The target was the thiamine biosynthesis protein ThiS from Pseudomonadota: MPRIAFTTHLEALGPVDPTPYAARTVDELLKAVAADYPRITAYVLDDQRRVRKHIAIFVDDVMQPRETALATLLDDDSEVYVMQALSGG

The starting binder was an antibody Fv: VH: QVQLVQSGAEVKKPGASVKVSCKGSGYTFSKFLMHWVRQAPGQRLEWIGEILPALGLPYYNQKFKGRVTLTVDISASTAYMELSSLRSEDTAVYYCARTGSTPDNKGTIAVWGQGTLVTVSS VL: DVVMTQSPLSLPVTPGEPASISCRSSQSLRTRSGRNLLNWYLQKPGQSPQLLIYGASNRASGVPDRFSGSGSGTDFTLKISRVEAEDVGVYYCMQTFDFPDTFGQGTKVEIK

Backbone model:
């Protein structure tokens, strides 16, 4: 199963330790995590379900573009990290 | 010791705005959700919204649609709640409150400020 | 909005006797992992609320063991095994499962 972790600056939203969830895409992964941490959707996604500009999602150390991040495919070894975007927005 | 110290009581006229401050100490301010909750006289507690200081990103109860603004100043370890277009029914004690510090209670309001009475009267 | 309904709204008690407060939510508060996102607070006269119970059944630090919480899904109970004079105040349940966060009406516990 892919694993997801939030940086310590976002620990109020979701798990800091890499936590496995059954998912085939980043979108499915975020929905699975939201079933445990109901606030993540509000802080990670905008009203159009795109990654918010102040959020960066990394899959295996590669930052995903905001507009396509949710469609990114995951495998059983995928490591997903959610953190603040490096630039103001 | 974790503390939340709020600004003093305010008396306002209808139509005015109020800005309540909440200074956090004894913890890393940016890492914890800050909630705002109010209590009108004789009424239940009412959730106004929350802000994650690390992102400067608020989330509001839609009941306060367009009238409330939550902000933070991380360098001052201070959160602010501004409520505009005040009405008499906005007379209440306003609380800031921080979530817990353990993995099992980090989504739980655990530490409360002392409260700030806002009175709206003509 | 998730509606939180408390019963009773007023609870006069004799010191040393048990007390029980019910809280019902209009939807399940249970997460996928089985946690119940339901908290209990006590607001003593003239004070800020204080956390008593989180996750339906976990006592907050420093809360006496005479306080206990139980329940799951939509039905929750707070019990005080032996009420003491310092337990007077208004008890609120609160859900954090769905925005906006909502509180019950409060249960006023007082010594009769």
């Amino acid at each position: 199963m892919p694993r997801i972790a939030f940086t310590t600056h976002l620990e109020a939203l979701g798990p800091v330790d890499p936590t496995p969830y059954a998912a085939r895409t980043v979108d499915e992964l975020l929905k699975a995590v939201a079933a445990d941490y109901p606030r993540i959707t509000a802080y990670v996604l905008d009203d159009q379900r795109r990654v918010r500009k102040h959020i960066a999602i990394f899959v295996d150390d590669v930052m995903q573009p905001r507009e396509t991040a949710l469609a990114t495919l995951l495998d059983d070894d995928s490591e997903v990290y959610v953190m603040q975007a490096l630039s103001g927005g | 010791q974790v503390q939340l110290v709020q600004s003093g009581a305010e008396v306002k006229k209808p139509g005015a705005s109020v800005k309540v401050s909440c200074k956090g100490s004894g913890y890393t301010f940016s890492k914890f959700l800050m909630h705002w909750v109010r209590q009108a006289p004789g009424q239940r507690l009412e959730w106004i919204g929350e802000i994650l200081p690390a992102l400067g990103l608020p989330y509001y109860n839609q009941k306060f649609k367009g009238r409330v603004t939550l902000t933070v100043d991380i360098s001052a370890s201070t959160a602010y709640m501004e409520l505009s277009s005040l009405r008499s029914e906005d007379t209440a004690v306003y609380y800031c409150a921080r979530t817990g510090s353990t993995p099992d209670n980090k989504g739980t309001i655990a530490v409360w400020g002392q409260g700030t009475l806002v009175t709206v009267s003509s | 909005d998730v509606v939180m309904t408390q019963s009773p709204l007023s609870l006069p008690v004799t010191p040393g006797e048990p007390a029980s407060i019910s809280c019902r939510s209009s939807q399940s508060l249970r997460t996928r992992s089985g946690r119940n996102l339901l908290n209990w607070y006590l607001q003593k006269p003239g004070q800020s609320p204080q956390l008593l119970i989180y996750g339906a059944s976990n006592r907050a630090s420093g809360v006496p063991d005479r306080f206990s919480g139980s329940g799951s899904g939509t039905d929750f109970t707070l019990k005080i095994s032996r009420v003491e004079a310092e337990d007077v105040g208004v008890y609120y349940c609160m859900q954090t499962f769905d925005f906006p966060d909502t509180f019950g009406q409060g249960t006023k516990v007082e010594i009769k």

Heavy- and light-chain residues carry the prefixes H: and L:, target residues carry none, and numbering is sequential along each chain. The site comprised the H9 to V16 loop, a partly helical stretch from A32 to Y43, and Y21, R52, H54, I55 and Q84. The heavy chain initially laid several leucines against the surface around L10, L13 and Y43, the light chain met A35, D36 and P38, and both converged on R39. All structures and binding effects were computed rather than measured.

## Design 1

The changes were L to Y at position H:52, which had packed against L13 and Y43, and D to Y at position L:101, which had formed a salt bridge with R39. The variant was predicted to be a far worse binder than the starting design, which remained the running best. H:Y52 added contacts with L10, A12 and the H9 backbone, but L:Y101 only grazed R39, and L:T96 lost its backbone hydrogen bond to that arginine. The loss of polar partners for R39 may have outweighed the extra packing.

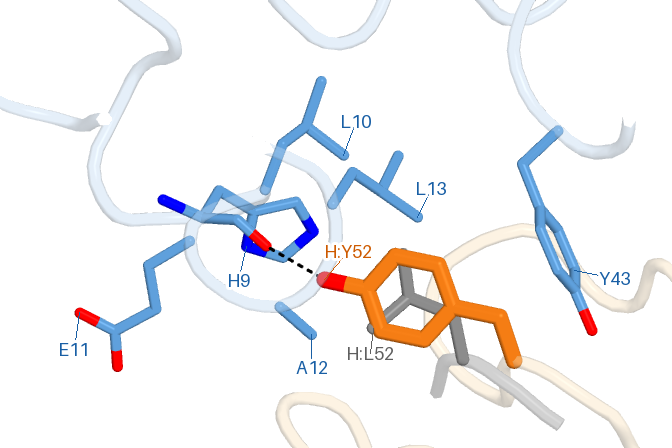
L to Y at position H:52, with the old side chain gray, the new one orange, and target residues including H9, L13 and Y43 blue. Throughout, dashed lines are the polar contacts of just the one model drawn; only those that persist from model to model count as bonds in the text.

## Design 2

A to Q at position H:54 accompanied L to V at position H:55. The alanine had touched H9, and the leucine L10, I55 and Q84. Predicted binding was weakened relative to the running best, and neither change was kept. H:Q54 still met H9, while H:V55 contacted H54 and Q84. The shorter valine no longer reached L10 or I55, a plausible hydrophobic cost.

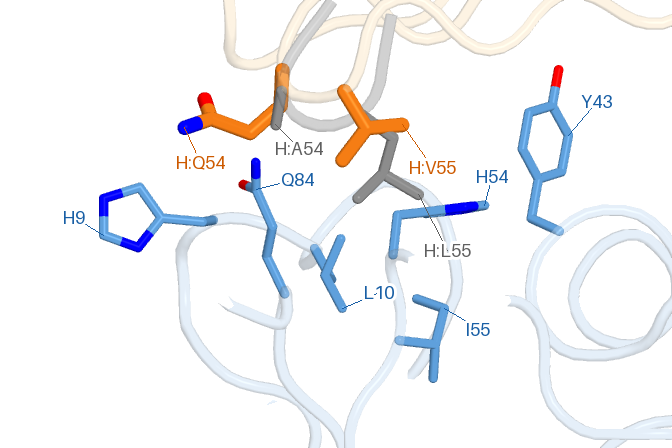
A to Q at position H:54 and L to V at position H:55, with H9, L10, I55 and Q84.

## Design 3

L to M at position H:52 replaced the leucine against L13 and Y43, and S to R at position L:33 replaced a hydrogen-bonding partner of D36. The pair greatly weakened computed binding and was discarded. H:M52 added L10 to the leucine's contacts, and L:R33 formed a salt bridge with D36 while reaching P20 and Y21. These richer contacts did not explain the decline.

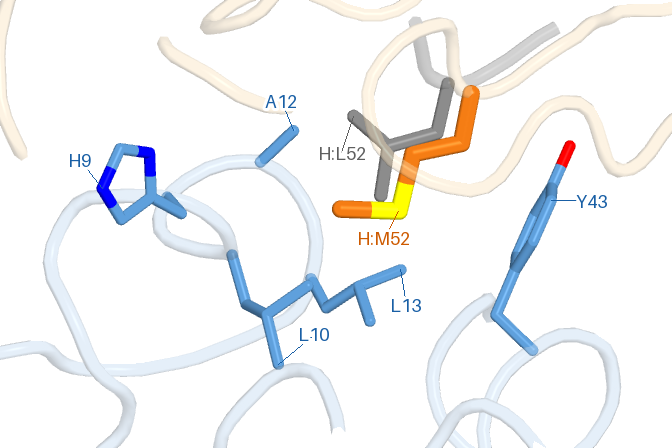
L to M at position H:52, with L10, L13 and Y43.

## Design 4

This design combined L to F at position H:52, beside L13 and Y43, with P to L at position H:58, which had no consistent target contact. It was predicted to engage the target far less strongly than the running best did, and was dropped. No reliable bound structure emerged. With three different replacements faring badly, H:52 appeared to suit leucine's shape, although each had come with a second change.

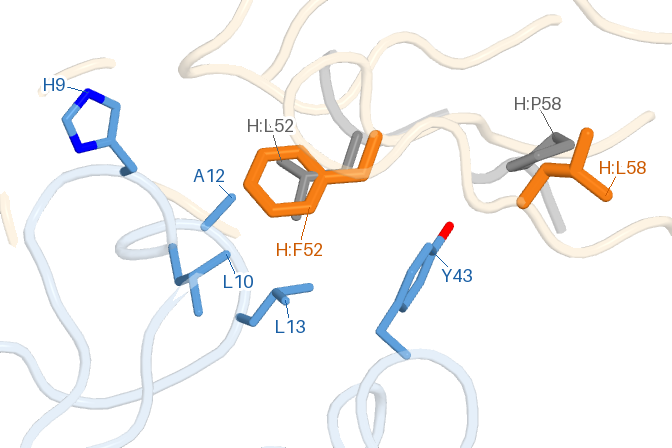
L to F at position H:52 and P to L at position H:58, with L10, L13 and Y43.

## Design 5

E to F at position H:50 was paired with R to H at position L:32. The glutamate had formed a salt bridge with R39 and a hydrogen bond with Y43; the arginine had lain against A35, bonded backbone to backbone. The variant was modelled as a much poorer binder than the running best and was not retained. Its placement was too uncertain to assign contacts, but phenylalanine could have supplied neither of the glutamate's polar interactions.

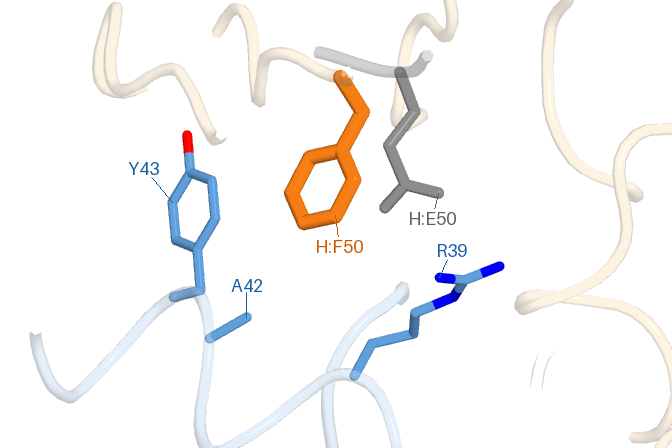
E to F at position H:50, with R39, A42 and Y43.

## Design 6

E to L at position H:50 replaced the partner of R39 and Y43, while L to Y at position H:57 replaced a leucine touching Y43, R52 and H54. The prediction was for sharply weakened binding, and the running best stood. Again the complex could not be modelled with confidence. Removal of the carboxylate facing R39 was a likely cause, though the bulkier H:Y57 may have contributed.

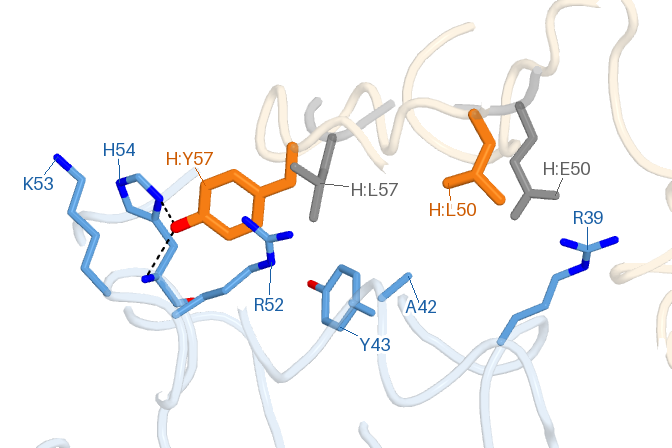
E to L at position H:50 and L to Y at position H:57, with R39, Y43, R52 and H54.

## Design 7

The changes were L to F at position H:57, next to Y43, R52 and H54, and R to K at position L:35, which had hydrogen-bonded to the D36 backbone. Together they weakened predicted binding and were set aside. H:F57 kept the same neighbours, but L:K35 made no lasting contact. L:R32 shifted its backbone bond from A35 to D36, and L:F99 lost A42. Lysine preserved the charge but perhaps lacked arginine's reach and hydrogen-bonding geometry.

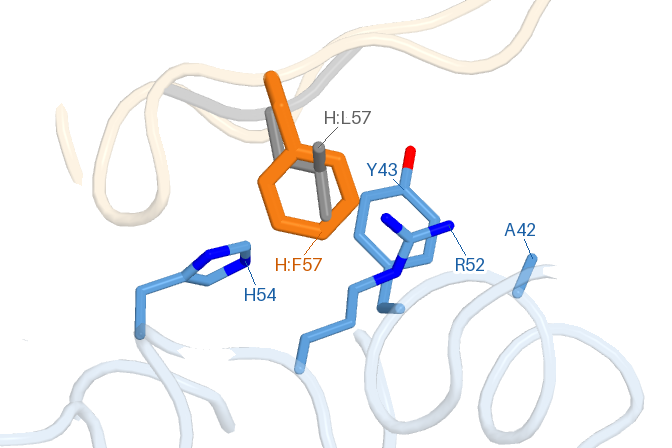
L to F at position H:57, with Y43, R52 and H54.

## Design 8

P to E at position H:103 came with F to Y at position L:99. The proline had made no persistent contact, and the phenylalanine had rested on R39 and A42. The variant was predicted to engage the target more strongly than the running best did, and both changes were carried forward. H:E103 hydrogen-bonded to Y37, H:K106 gained packing on that ring, and L:Y99 retained R39 and A42. Recruiting Y37 offered one explanation, but the two changes' effects were not separated.

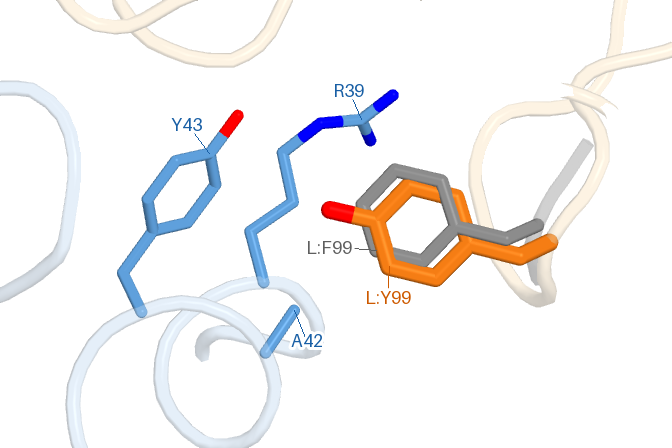
F to Y at position L:99, with R39, A42 and Y43.

## Design 9

S to P at position H:101, which had no regular target contact, was combined with S to N at position L:33, which had bonded to D36 through both backbone and side chain. The variant was a better predicted binder and became the running best. L:N33 kept the backbone bond and packed against D36. H:K106 gained A12, whereas H:L55 and H:L57 shed some contacts. H:P101 still made no lasting contact, so any benefit from it was probably indirect, perhaps through stiffening of the third heavy-chain binding loop.

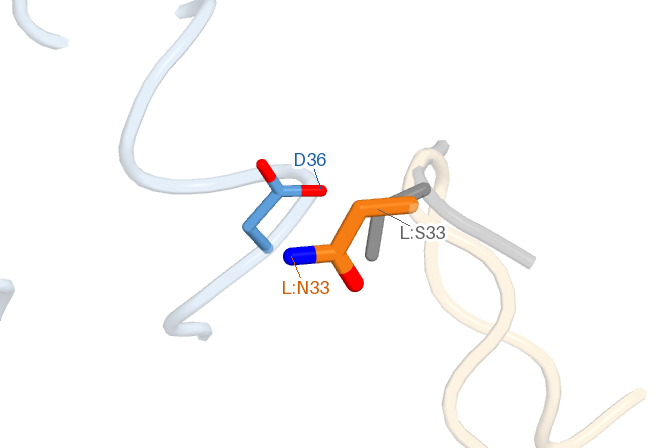
S to N at position L:33, with D36.

## Design 10

E to H at position H:103 replaced the hydrogen-bonding partner of Y37, and T to W at position L:31 replaced a threonine lying against D36. Computed binding fell far below that of the running best, and both were rejected. H:H103 touched D36 and Y37 without the hydrogen bond, L:W31 reached A34 and A35, and H:K106 lost A12 and G14. Losing the bonds to Y37 and G14 may have cost more than the new contacts returned.

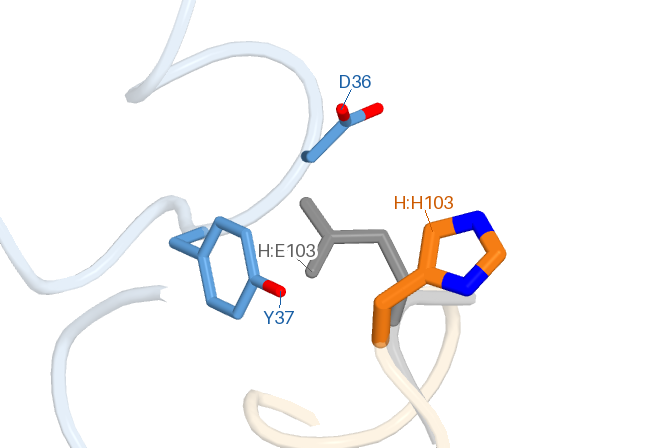
E to H at position H:103, with D36 and Y37, the earlier binder superimposed on the new pose.

## Design 11

L to F at position H:33, then touching Y43, was paired with I to P at position H:109, which had no stable contact. The pair had little or no effect on predicted binding and was not carried forward. H:F33 spread across A12, L13, R39 and Y43, H:P109 made no lasting contact, and H:A54 lost its packing on H9. There seemed to be room for a ring at H:33, although opposing effects could have cancelled.

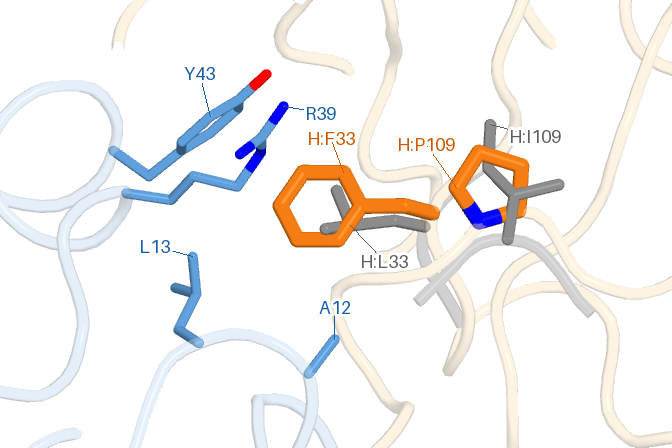
L to F at position H:33 and I to P at position H:109, with A12, L13, R39 and Y43.

## Design 12

The changes were K to L at position H:31, which in the running best formed a salt bridge with E11, and L to Q at position H:57, which lay against Y43. The variant was expected to engage the target less strongly, and the running best stood. H:L31 touched H9 instead of E11, and H:Q57 met Y43 and R52. Either the lost charge pair or a more polar neighbour for the Y43 ring could have been responsible.

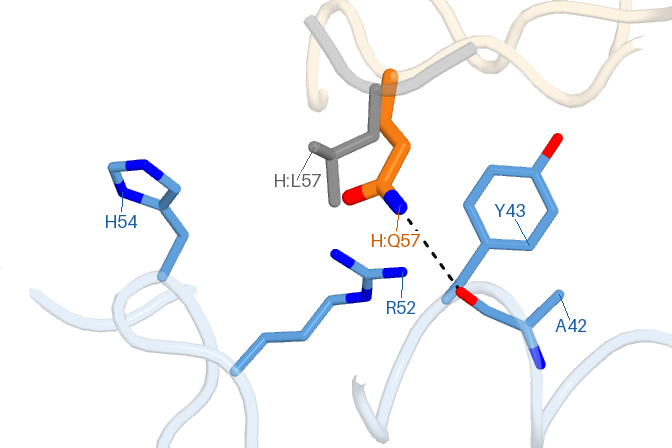
L to Q at position H:57, with Y43, R52 and H54.

## Design 13

K to Y at position H:31 replaced the partner of E11, and Y to F at position L:99 restored the original residue over R39 and A42. The variant was a worse predicted binder than the running best and was dropped. H:Y31 only brushed H9 and A12, while L:F99 kept both contacts. The missing E11 salt bridge was again a likely factor, though the hydroxyl of L:Y99 may also have mattered.

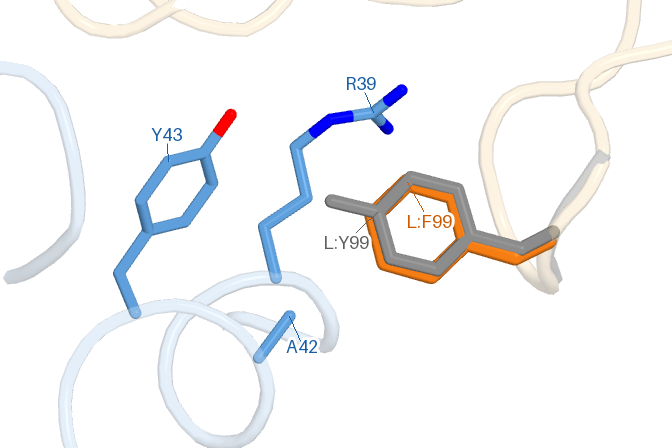
Y to F at position L:99, with R39, A42 and Y43.

## Design 14

L to Q at position H:57, beside Y43, was now combined with T to V at position L:31, beside D36. Modelled binding was weakened relative to the running best, so neither was kept. H:Q57 contacted Y43 and R52 and hydrogen-bonded to H54, and L:V31 touched D36 and P38. The contacts showed no obvious loss, but a second decline with H:Q57 suggested a cost to partly burying a polar amide there.

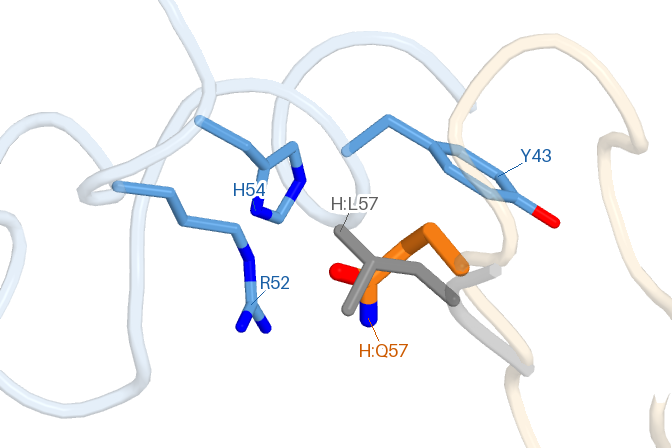
L to Q at position H:57, shown among Y43, R52 and H54.

## Design 15

L to P at position H:55 replaced the leucine on L10 and Q84, and Y to R at position L:99 replaced the ring on R39 and A42. The changes weakened predicted binding and were discarded. H:P55 scarcely reached Q84. L:R99 bonded to the R39 backbone but brought two positive charges close together, and H:E50 lost its packing on R39. Repulsion and reduced hydrophobic contact were both plausible causes.

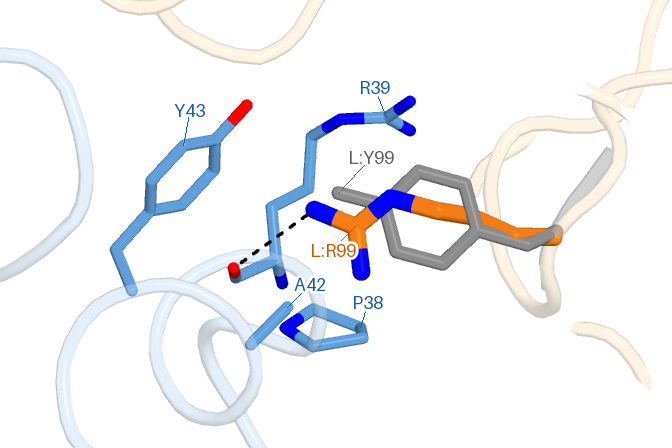
Y to R at position L:99, with P38, R39 and A42.

## Design 16

N to S at position L:33 and Y to F at position L:99 restored the starting light chain. The asparagine had contacted D36, and the tyrosine R39 and A42. The variant was computed to engage the target less strongly than the running best did, so L:N33 and L:Y99 stayed. L:S33 traded packing on D36 for a side-chain hydrogen bond, and L:F99 touched only R39. At least one of the two earlier light-chain changes therefore appeared useful, possibly through closer packing.

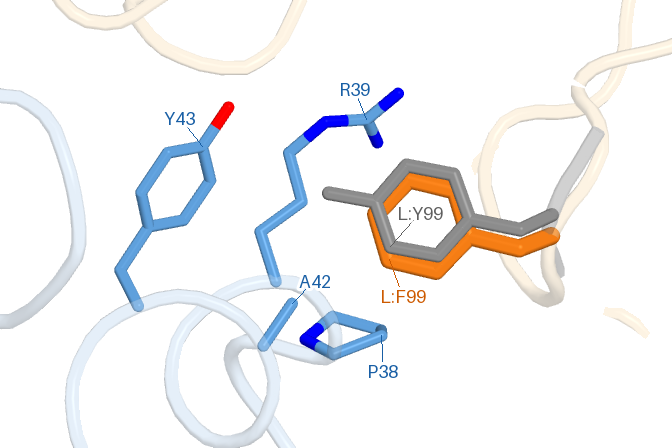
Y to F at position L:99, with P38, R39 and A42.

## Design 17

E to R at position H:50 reversed the charge facing R39 and Y43, and F to W at position L:97 enlarged a residue in glancing contact with P38. The variant was predicted to be a far worse binder than the running best and was rejected. No dependable bound arrangement was found. Like the other H:50 replacements, arginine removed the carboxylate paired with R39, and it probably added repulsion.

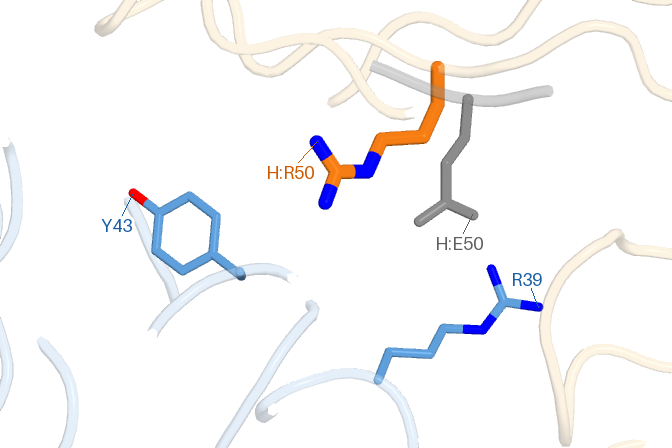
E to R at position H:50, with R39 and Y43.

## Design 18

A to R at position H:54 accompanied T to R at position L:31. The alanine had touched H9 and bonded through its backbone to Q84; the threonine had rested on D36. Predicted binding was greatly weakened relative to the running best, and neither change was kept. The arginines hydrogen-bonded to H9 and the D36 backbone, respectively, but backbone bonds from H:54 to Q84, L:R32 to A35 and L:T96 to R39 disappeared. The long side chains may have disturbed how the binder sat.

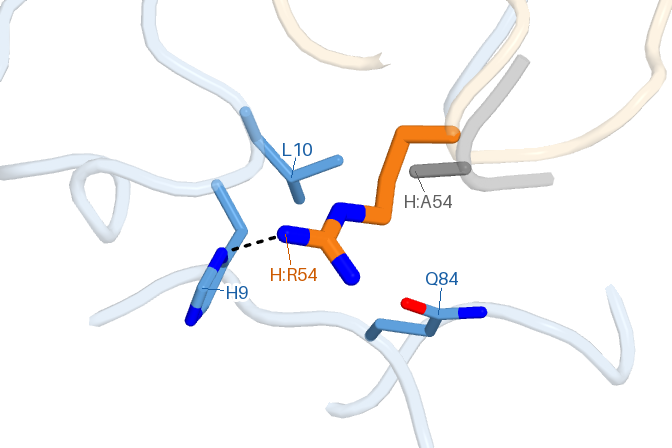
A to R at position H:54, with H9, L10 and Q84.

## Final design and target preferences

Design 9 was the best overall, with the sequence: VH: QVQLVQSGAEVKKPGASVKVSCKGSGYTFSKFLMHWVRQAPGQRLEWIGEILPALGLPYYNQKFKGRVTLTVDISASTAYMELSSLRSEDTAVYYCARTGPTEDNKGTIAVWGQGTLVTVSS VL: DVVMTQSPLSLPVTPGEPASISCRSSQSLRTRNGRNLLNWYLQKPGQSPQLLIYGASNRASGVPDRFSGSGSGTDFTLKISRVEAEDVGVYYCMQTFDYPDTFGQGTKVEIK

It carried S to P at position H:101, P to E at position H:103, S to N at position L:33 and F to Y at position L:99. It was predicted to bind far better than the starting design, and its interface was modelled with confidence.

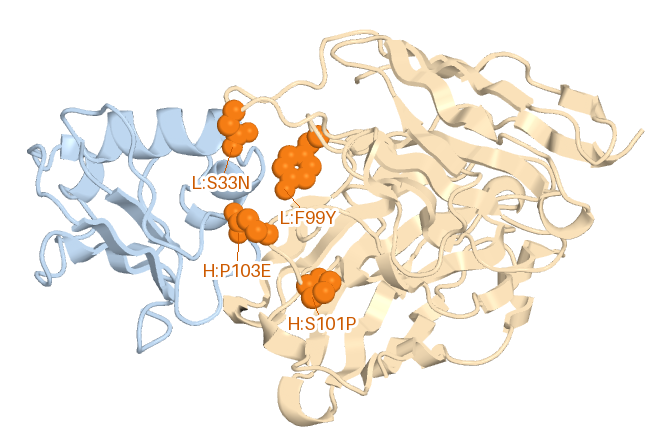
The whole final complex, with the target pale blue, the binder pale orange, and side chains differing from the start as orange spheres.

Because changes came in pairs, preferences at single positions remained inferences. The predictions favored acidic residues at H:50 and L:101 around R39, with tyrosine at L:99 covering R39 and A42. They favored leucines at H:52, H:55 and H:57 against L10, L13 and Y43, and a small residue at H:54. Around this core, the preferred arrangement placed lysine at H:31 opposite E11, glutamate at H:103 on Y37, lysine at H:106 along the E11 and G14 backbone, and threonine, arginine and asparagine at L:31 to L:33 around D36, with proline at H:101 as possible loop support.

The predictions disfavored designs that removed an acidic partner of R39, placed positive charge beside it, gave up the E11 salt bridge, replaced any of the three leucines, or put bulky side chains at H:54 or L:31, even when those designs made new contacts.